Engineer: The target is thioredoxin from Pseudomonadota, a small redox protein, and the site is the surface around its active-site loop.

The target sequence: MSSNLIVHATDATFEQDVLKSDVPVLLDFWAPWCGPCKMIAPILDEVAAEFEGRLKVVKVNIDENEQTPSQFGVRGIPTLMVFKDGQNVATKVGALAKGQLVAFVNASI

The starting minibinder: SEERRRRQQEAYEELRARFHFLLYLFSRDLRRHGASPENKAEFRRFHAKKLREVQEGFDPNDAAANERRFQEAKRLLEEKVRRLR

How do they meet?

Analyst: All structures and outcomes here are predictions, with no measured affinity behind them. The binder uses its first helix. Its A17 rests on target P36, H20 on W33, and Y24 on W33 and I62. Binder F21 lies against target W33, I62 and V74 through I77, while binder R31 forms a salt bridge with target E66.

Engineer: What does the binder replacement A17M do?

Analyst: It comes out far behind the start in the prediction. Alanine sits against target P36, whereas the methionine variant has no reliable placement, perhaps for lack of room.

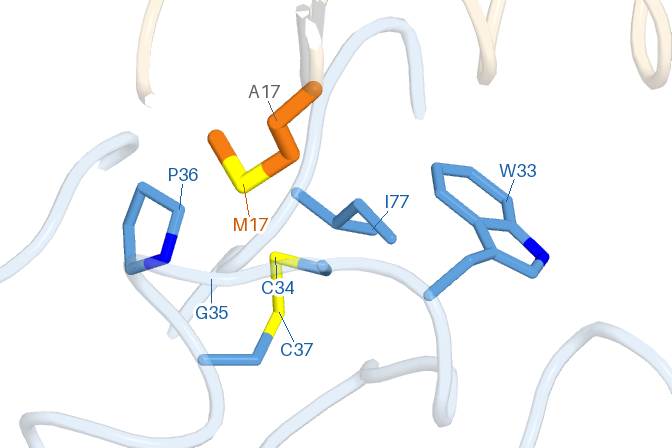
A17M laid onto the earlier pose near target W33, C34 and P36, with the old side chain gray, the new one orange and target residues blue. Here and below, any dashes link polar atoms that lie close in one sampled model; the text counts only contacts that most of the models share.

Engineer: And E14T with F21H?

Analyst: That variant is much less likely to bind, by the model, and its pose is uncertain. Binder E14 only grazes target P36, so I suspect the loss of F21's broad nonpolar contact, though the replacements aren't separated.

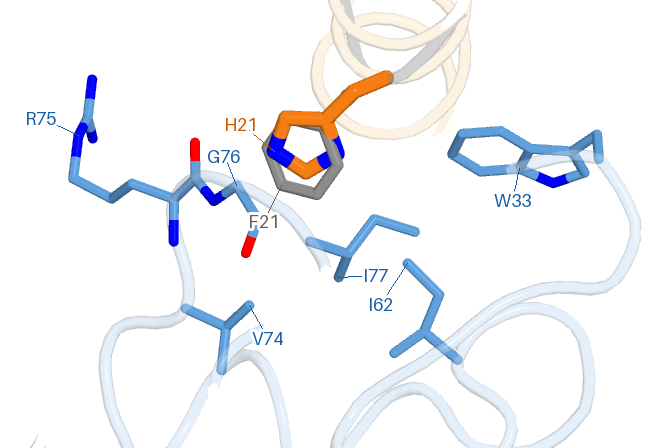
F21H laid onto the earlier pose, with target W33, I62 and V74 through I77.

Engineer: How does A17L fare?

Analyst: It is predicted to be very harmful. No dependable pose emerges, and branched leucine may be too bulky where alanine meets target P36.

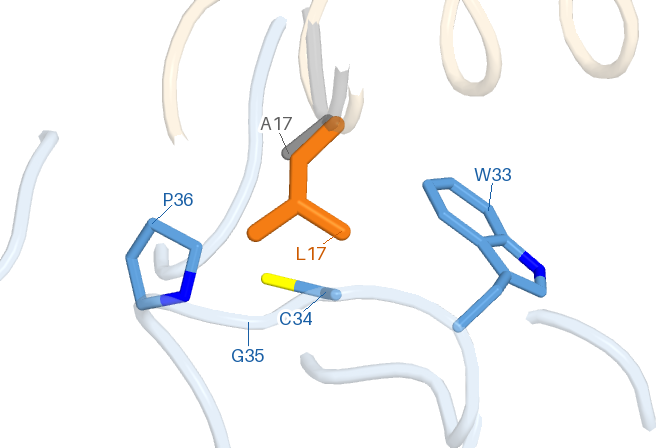
A17L laid onto the earlier pose, beside target W33 through P36.

Engineer: What about A17N together with H20V?

Analyst: The pair falls far behind in the prediction, with no trustworthy pose. It alters the side chains touching target P36 and W33 at once, so either could be responsible. The start remains the incumbent.

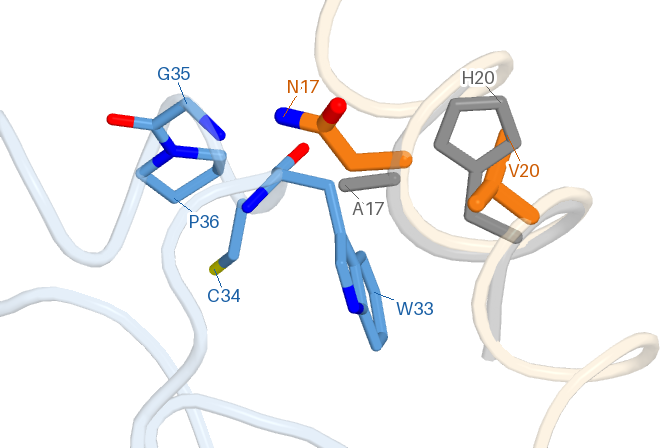
A17N and H20V laid onto the earlier pose, near target W33 through P36.

Engineer: What happens with Y24W?

Analyst: It comes out far ahead in the prediction and becomes the incumbent. Tryptophan keeps tyrosine's contacts with target W33 and I62, reaches E66 and P69, and hydrogen-bonds to the I62 backbone. Its larger ring and NH donor probably suit this partly nonpolar patch. Binder R28 also gains a hydrogen bond to target S70.

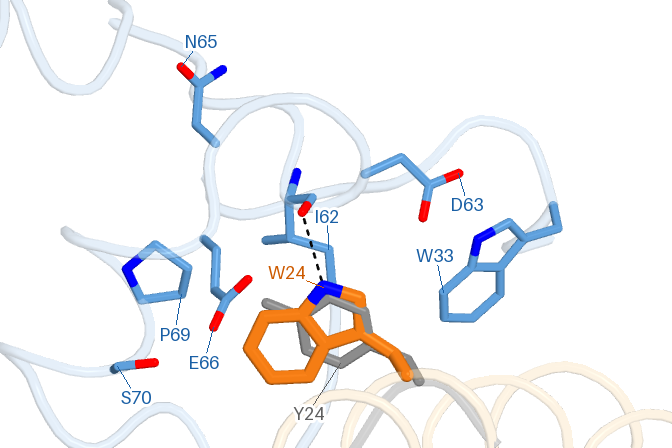
Y24W with target W33, I62, E66, P69 and S70.

Engineer: With W24 carried forward, what does R28E do?

Analyst: Binding becomes much less likely, by the model. Arginine lies against target E66 and bonds to S70, while the glutamate variant cannot be placed reliably. Repulsion from E66 is a plausible cause.

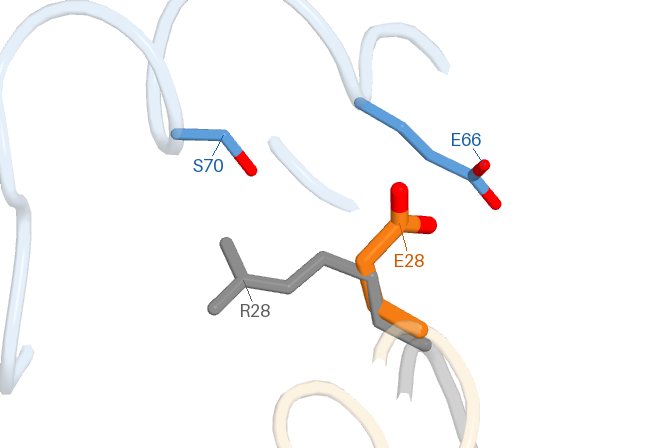
R28E beside target E66 and S70.

Engineer: And A17R with R32L?

Analyst: Together they are predicted to be very harmful, leaving the pose unresolved. In the incumbent, A17 touches target C34 and P36, and R32 just brushes target E66 and S70. Crowding at binder position 17 would fit, but R32L may contribute.

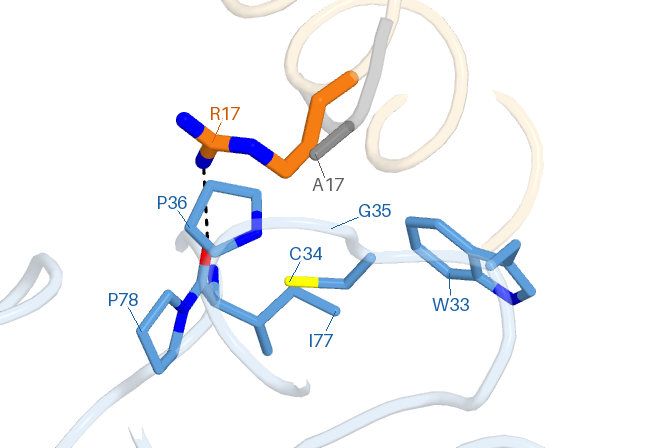
A17R among target W33 through P36, I77 and P78.

Engineer: How about A17I alone?

Analyst: It comes out behind the incumbent in the prediction. Isoleucine keeps the contact with target C34 but trades P36 for W33, suggesting that its branched side chain cannot sit as alanine does.

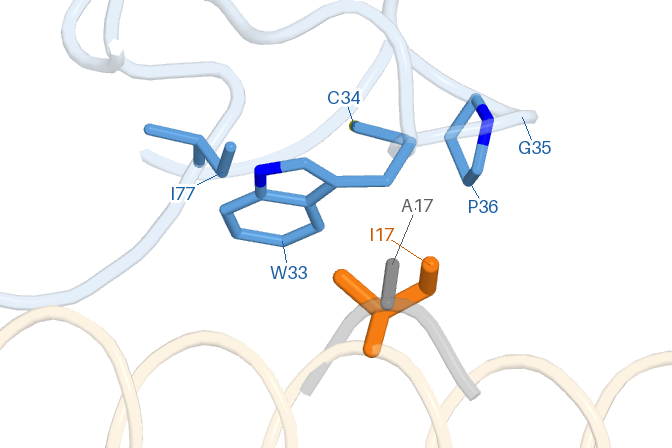
A17I with target W33 through P36 and I77.

Engineer: What do E14W and R31Q do together?

Analyst: They make binding far less likely, by the model. Binder position 14 goes from grazing target P36 to lying against V93 and G94, but Q31 gives up the salt bridge to target E66. Binder R28 pairs with E66 and loses its bond to target S70, and binder W24 loses contact with E66. The added aromatic contact apparently doesn't compensate, though neither replacement is isolated.

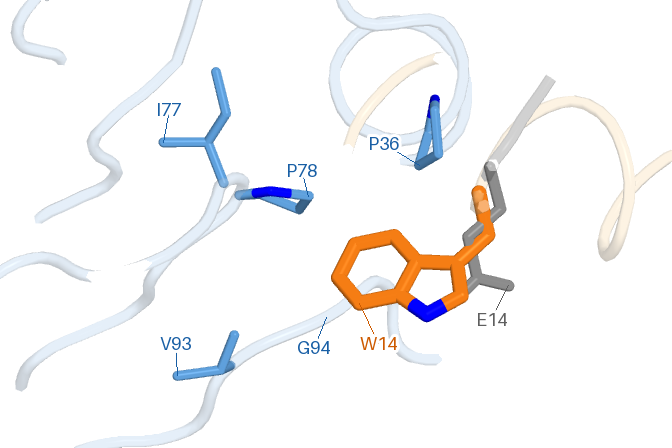
E14W near target P36, I77, P78, V93 and G94.

Engineer: And R31L by itself?

Analyst: The prediction puts it far behind. Leucine makes no lasting target contact, so the bridge from this position to target E66 disappears. Binder R28 again pairs with E66 at the expense of its bond to target S70, which suggests that one arginine cannot do both jobs.

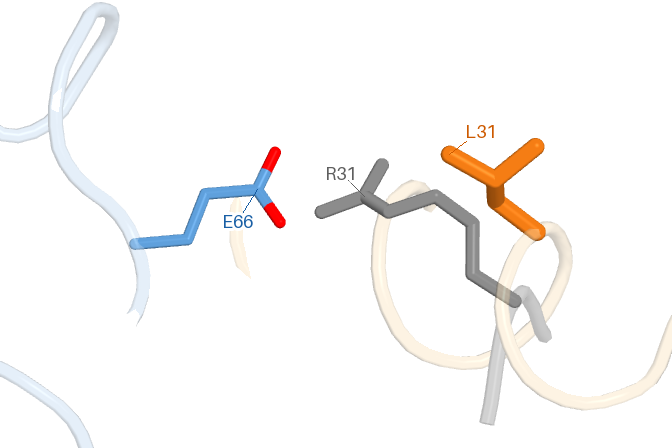
R31L beside target E66.

Engineer: What does L25K do?

Analyst: It is predicted to be very harmful. Neither side chain touches the target consistently, so the contacts don't explain this. Leucine might support the binder's own fold.

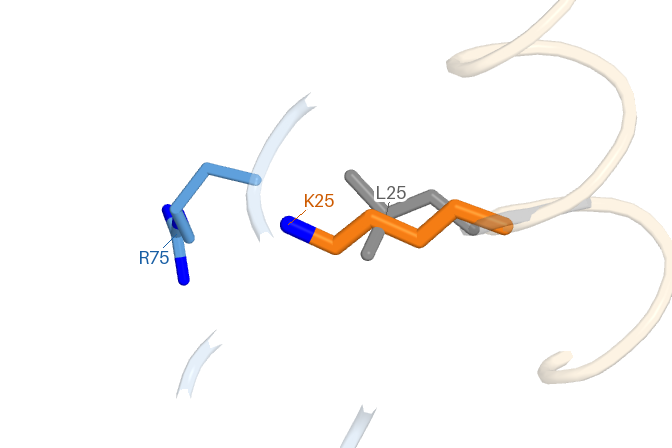
L25K with target R75.

Engineer: How does A17L with F21P fare?

Analyst: It lands far behind in the prediction, without a credible pose. Leucine replaces the alanine against target C34 and P36, while proline removes the ring covering target V74 through I77 and may distort the helix. Either could suffice.

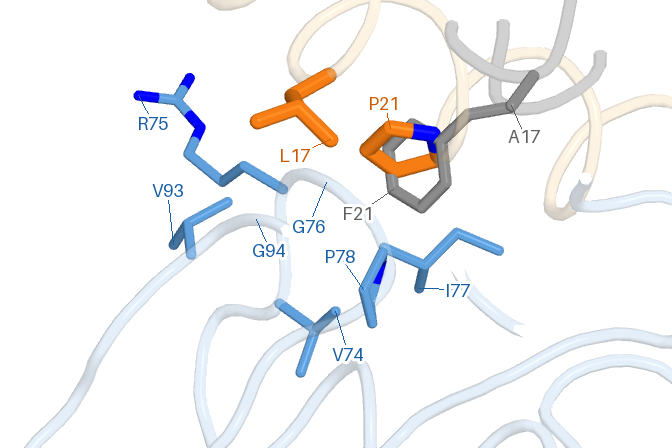
F21P and A17L with target V74 through P78, V93 and G94.

Engineer: What about A17M now that W24 is present?

Analyst: This variant is also much less likely to bind, by the model. Methionine retains target C34 and P36 and adds W33, so lost contacts at this position aren't the explanation. Its bulk may keep the helix from seating closely.

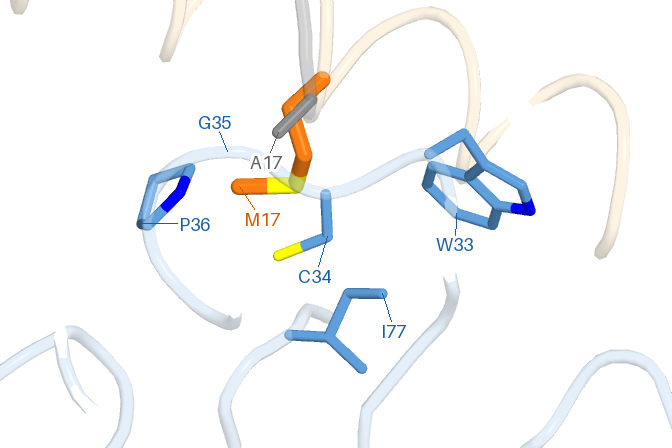
A17M among target W33 through P36 and I77.

Engineer: And R28S?

Analyst: It is predicted to do considerable harm. Serine scarcely reaches target E66 and lacks arginine's hydrogen bond to S70. Since it adds no negative charge, arginine's own reach and charge seem to matter.

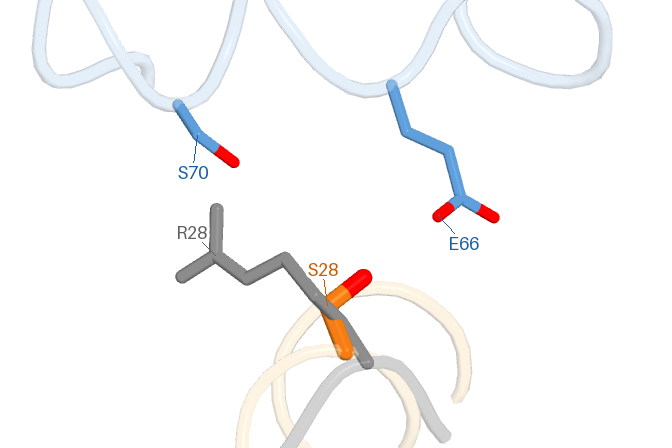
R28S beside target E66 and S70.

Engineer: What happens with A17T and F21H?

Analyst: They come out far behind in the prediction, and the placement is uncertain. Threonine adds a branch where alanine meets target C34 and P36, and histidine puts a more polar ring where phenylalanine meets target I62 and V74. Their effects can't be separated.

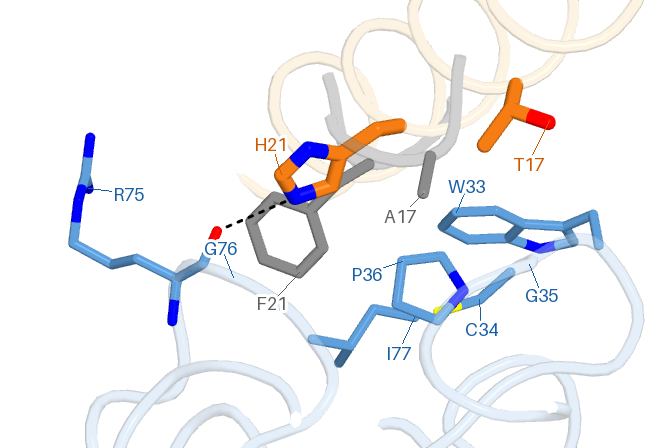
F21H and A17T with target W33 through P36 and R75 through I77.

Engineer: How about E13M with K49E?

Analyst: The pair is predicted to be harmless, about level with the incumbent, and isn't carried forward. Binder position 13 exchanges a glancing touch on target P36 for contact with M39. Position 49, on the binder's second helix, has no steady contact either way.

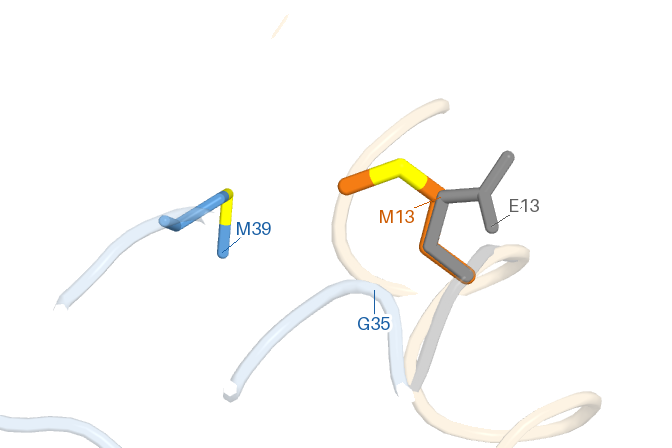
E13M near target G35 and M39.

Engineer: And R28P with R32Q?

Analyst: By the model, binding is far less likely, with no convincing pose. Proline removes the arginine touching target E66 and S70 and could kink the helix. Binder R32 only skims those residues, but its replacement may share the blame.

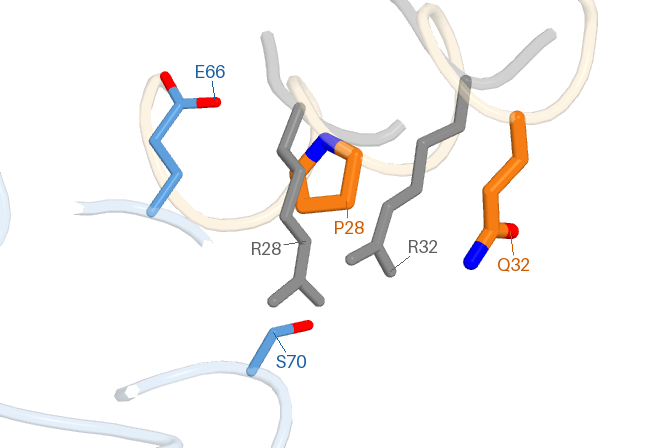
R28P and R32Q with target E66 and S70.

Engineer: What do R16V and K49E do together?

Analyst: This variant comes out far ahead in the prediction and becomes the incumbent, keeping W24. Binder R16 has no steady target contact, V16 only brushes target P36, and binder position 49 still makes none. The pose shifts, however. Binder E10 gains a salt bridge to target K92, and binder E13 settles against target G94 and A95. Meanwhile binder A17 leaves target P36, and binder F21 leaves target W33 and I77. The shift may explain the gain. K49E's presence in the earlier harmless pair points toward R16V, but no variant isolates it.

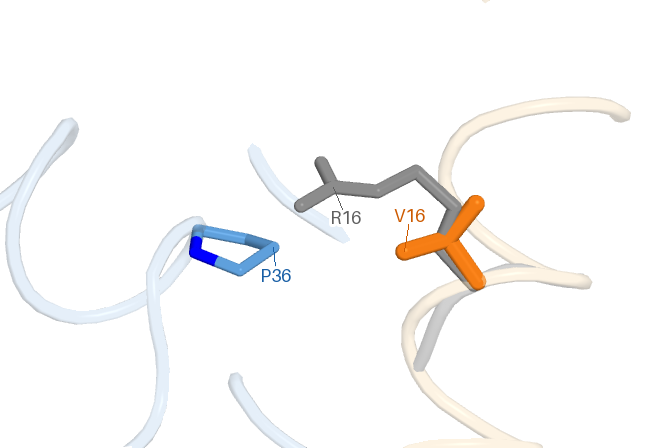
R16V near target P36, with the old binder laid onto the new pose.

Engineer: On that incumbent, what about E13Q with L23M?

Analyst: They come out about level in the prediction, so neither is kept. Glutamine preserves the contacts with target G94 and A95, and methionine lies on target W33 as leucine does. Binder R18 also comes near the like-charged target R75, with no evident net cost.

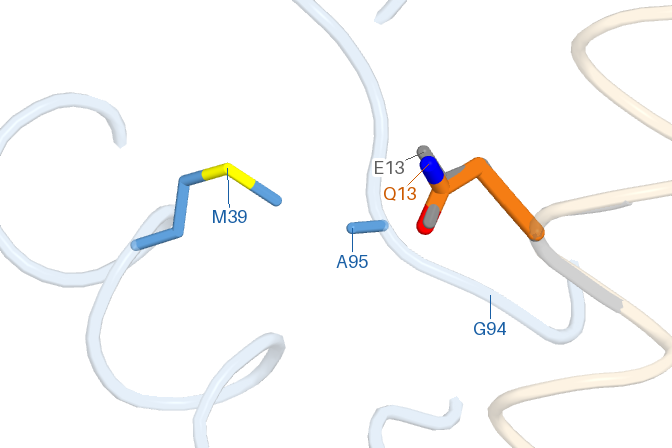
E13Q with target M39, G94 and A95.

Engineer: Which design is best overall?

Analyst: The one carrying R16V, Y24W and K49E, which is far ahead of the start in the prediction and has a confidently modelled interface.

Its sequence: SEERRRRQQEAYEELVARFHFLLWLFSRDLRRHGASPENKAEFRRFHAEKLREVQEGFDPNDAAANERRFQEAKRLLEEKVRRLR

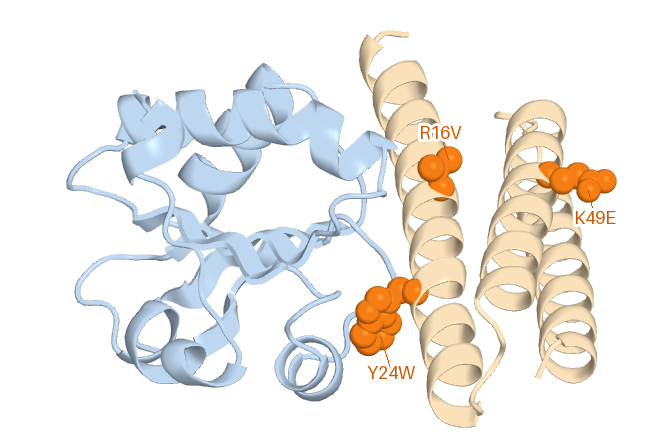
The final complex, with the target pale blue, the binder pale orange and the side chains of R16V, Y24W and K49E as orange spheres.

Engineer: What does this target want from a binder?

Analyst: The predictions favor a helix with an aromatic center and charged flanks. Tryptophan at binder position 24 covers target W33, I62 and E66 and bonds to the I62 backbone. Binder F21 lies on target I62 and V74 through G76, while binder H20 and L23 meet target W33. Position 17 favors alanine, whose small size probably permits the final design's backbone hydrogen bond to target I77.

On one flank, binder R28, R31 and R32 surround target E66, the latter two forming salt bridges. On the other, in the pose seen with V16 and E49, binder E10 pairs with target K92 and bonds to Q100, while binder E13 and E14 lie along target V93 through A95. Binder positions 13 and 23 appear to tolerate some change.

The predictions disfavor anything bulkier at 17, giving up arginine at 28 or 31, and lysine at 25. Histidine and proline at 21 also look risky, although they appear only alongside other replacements.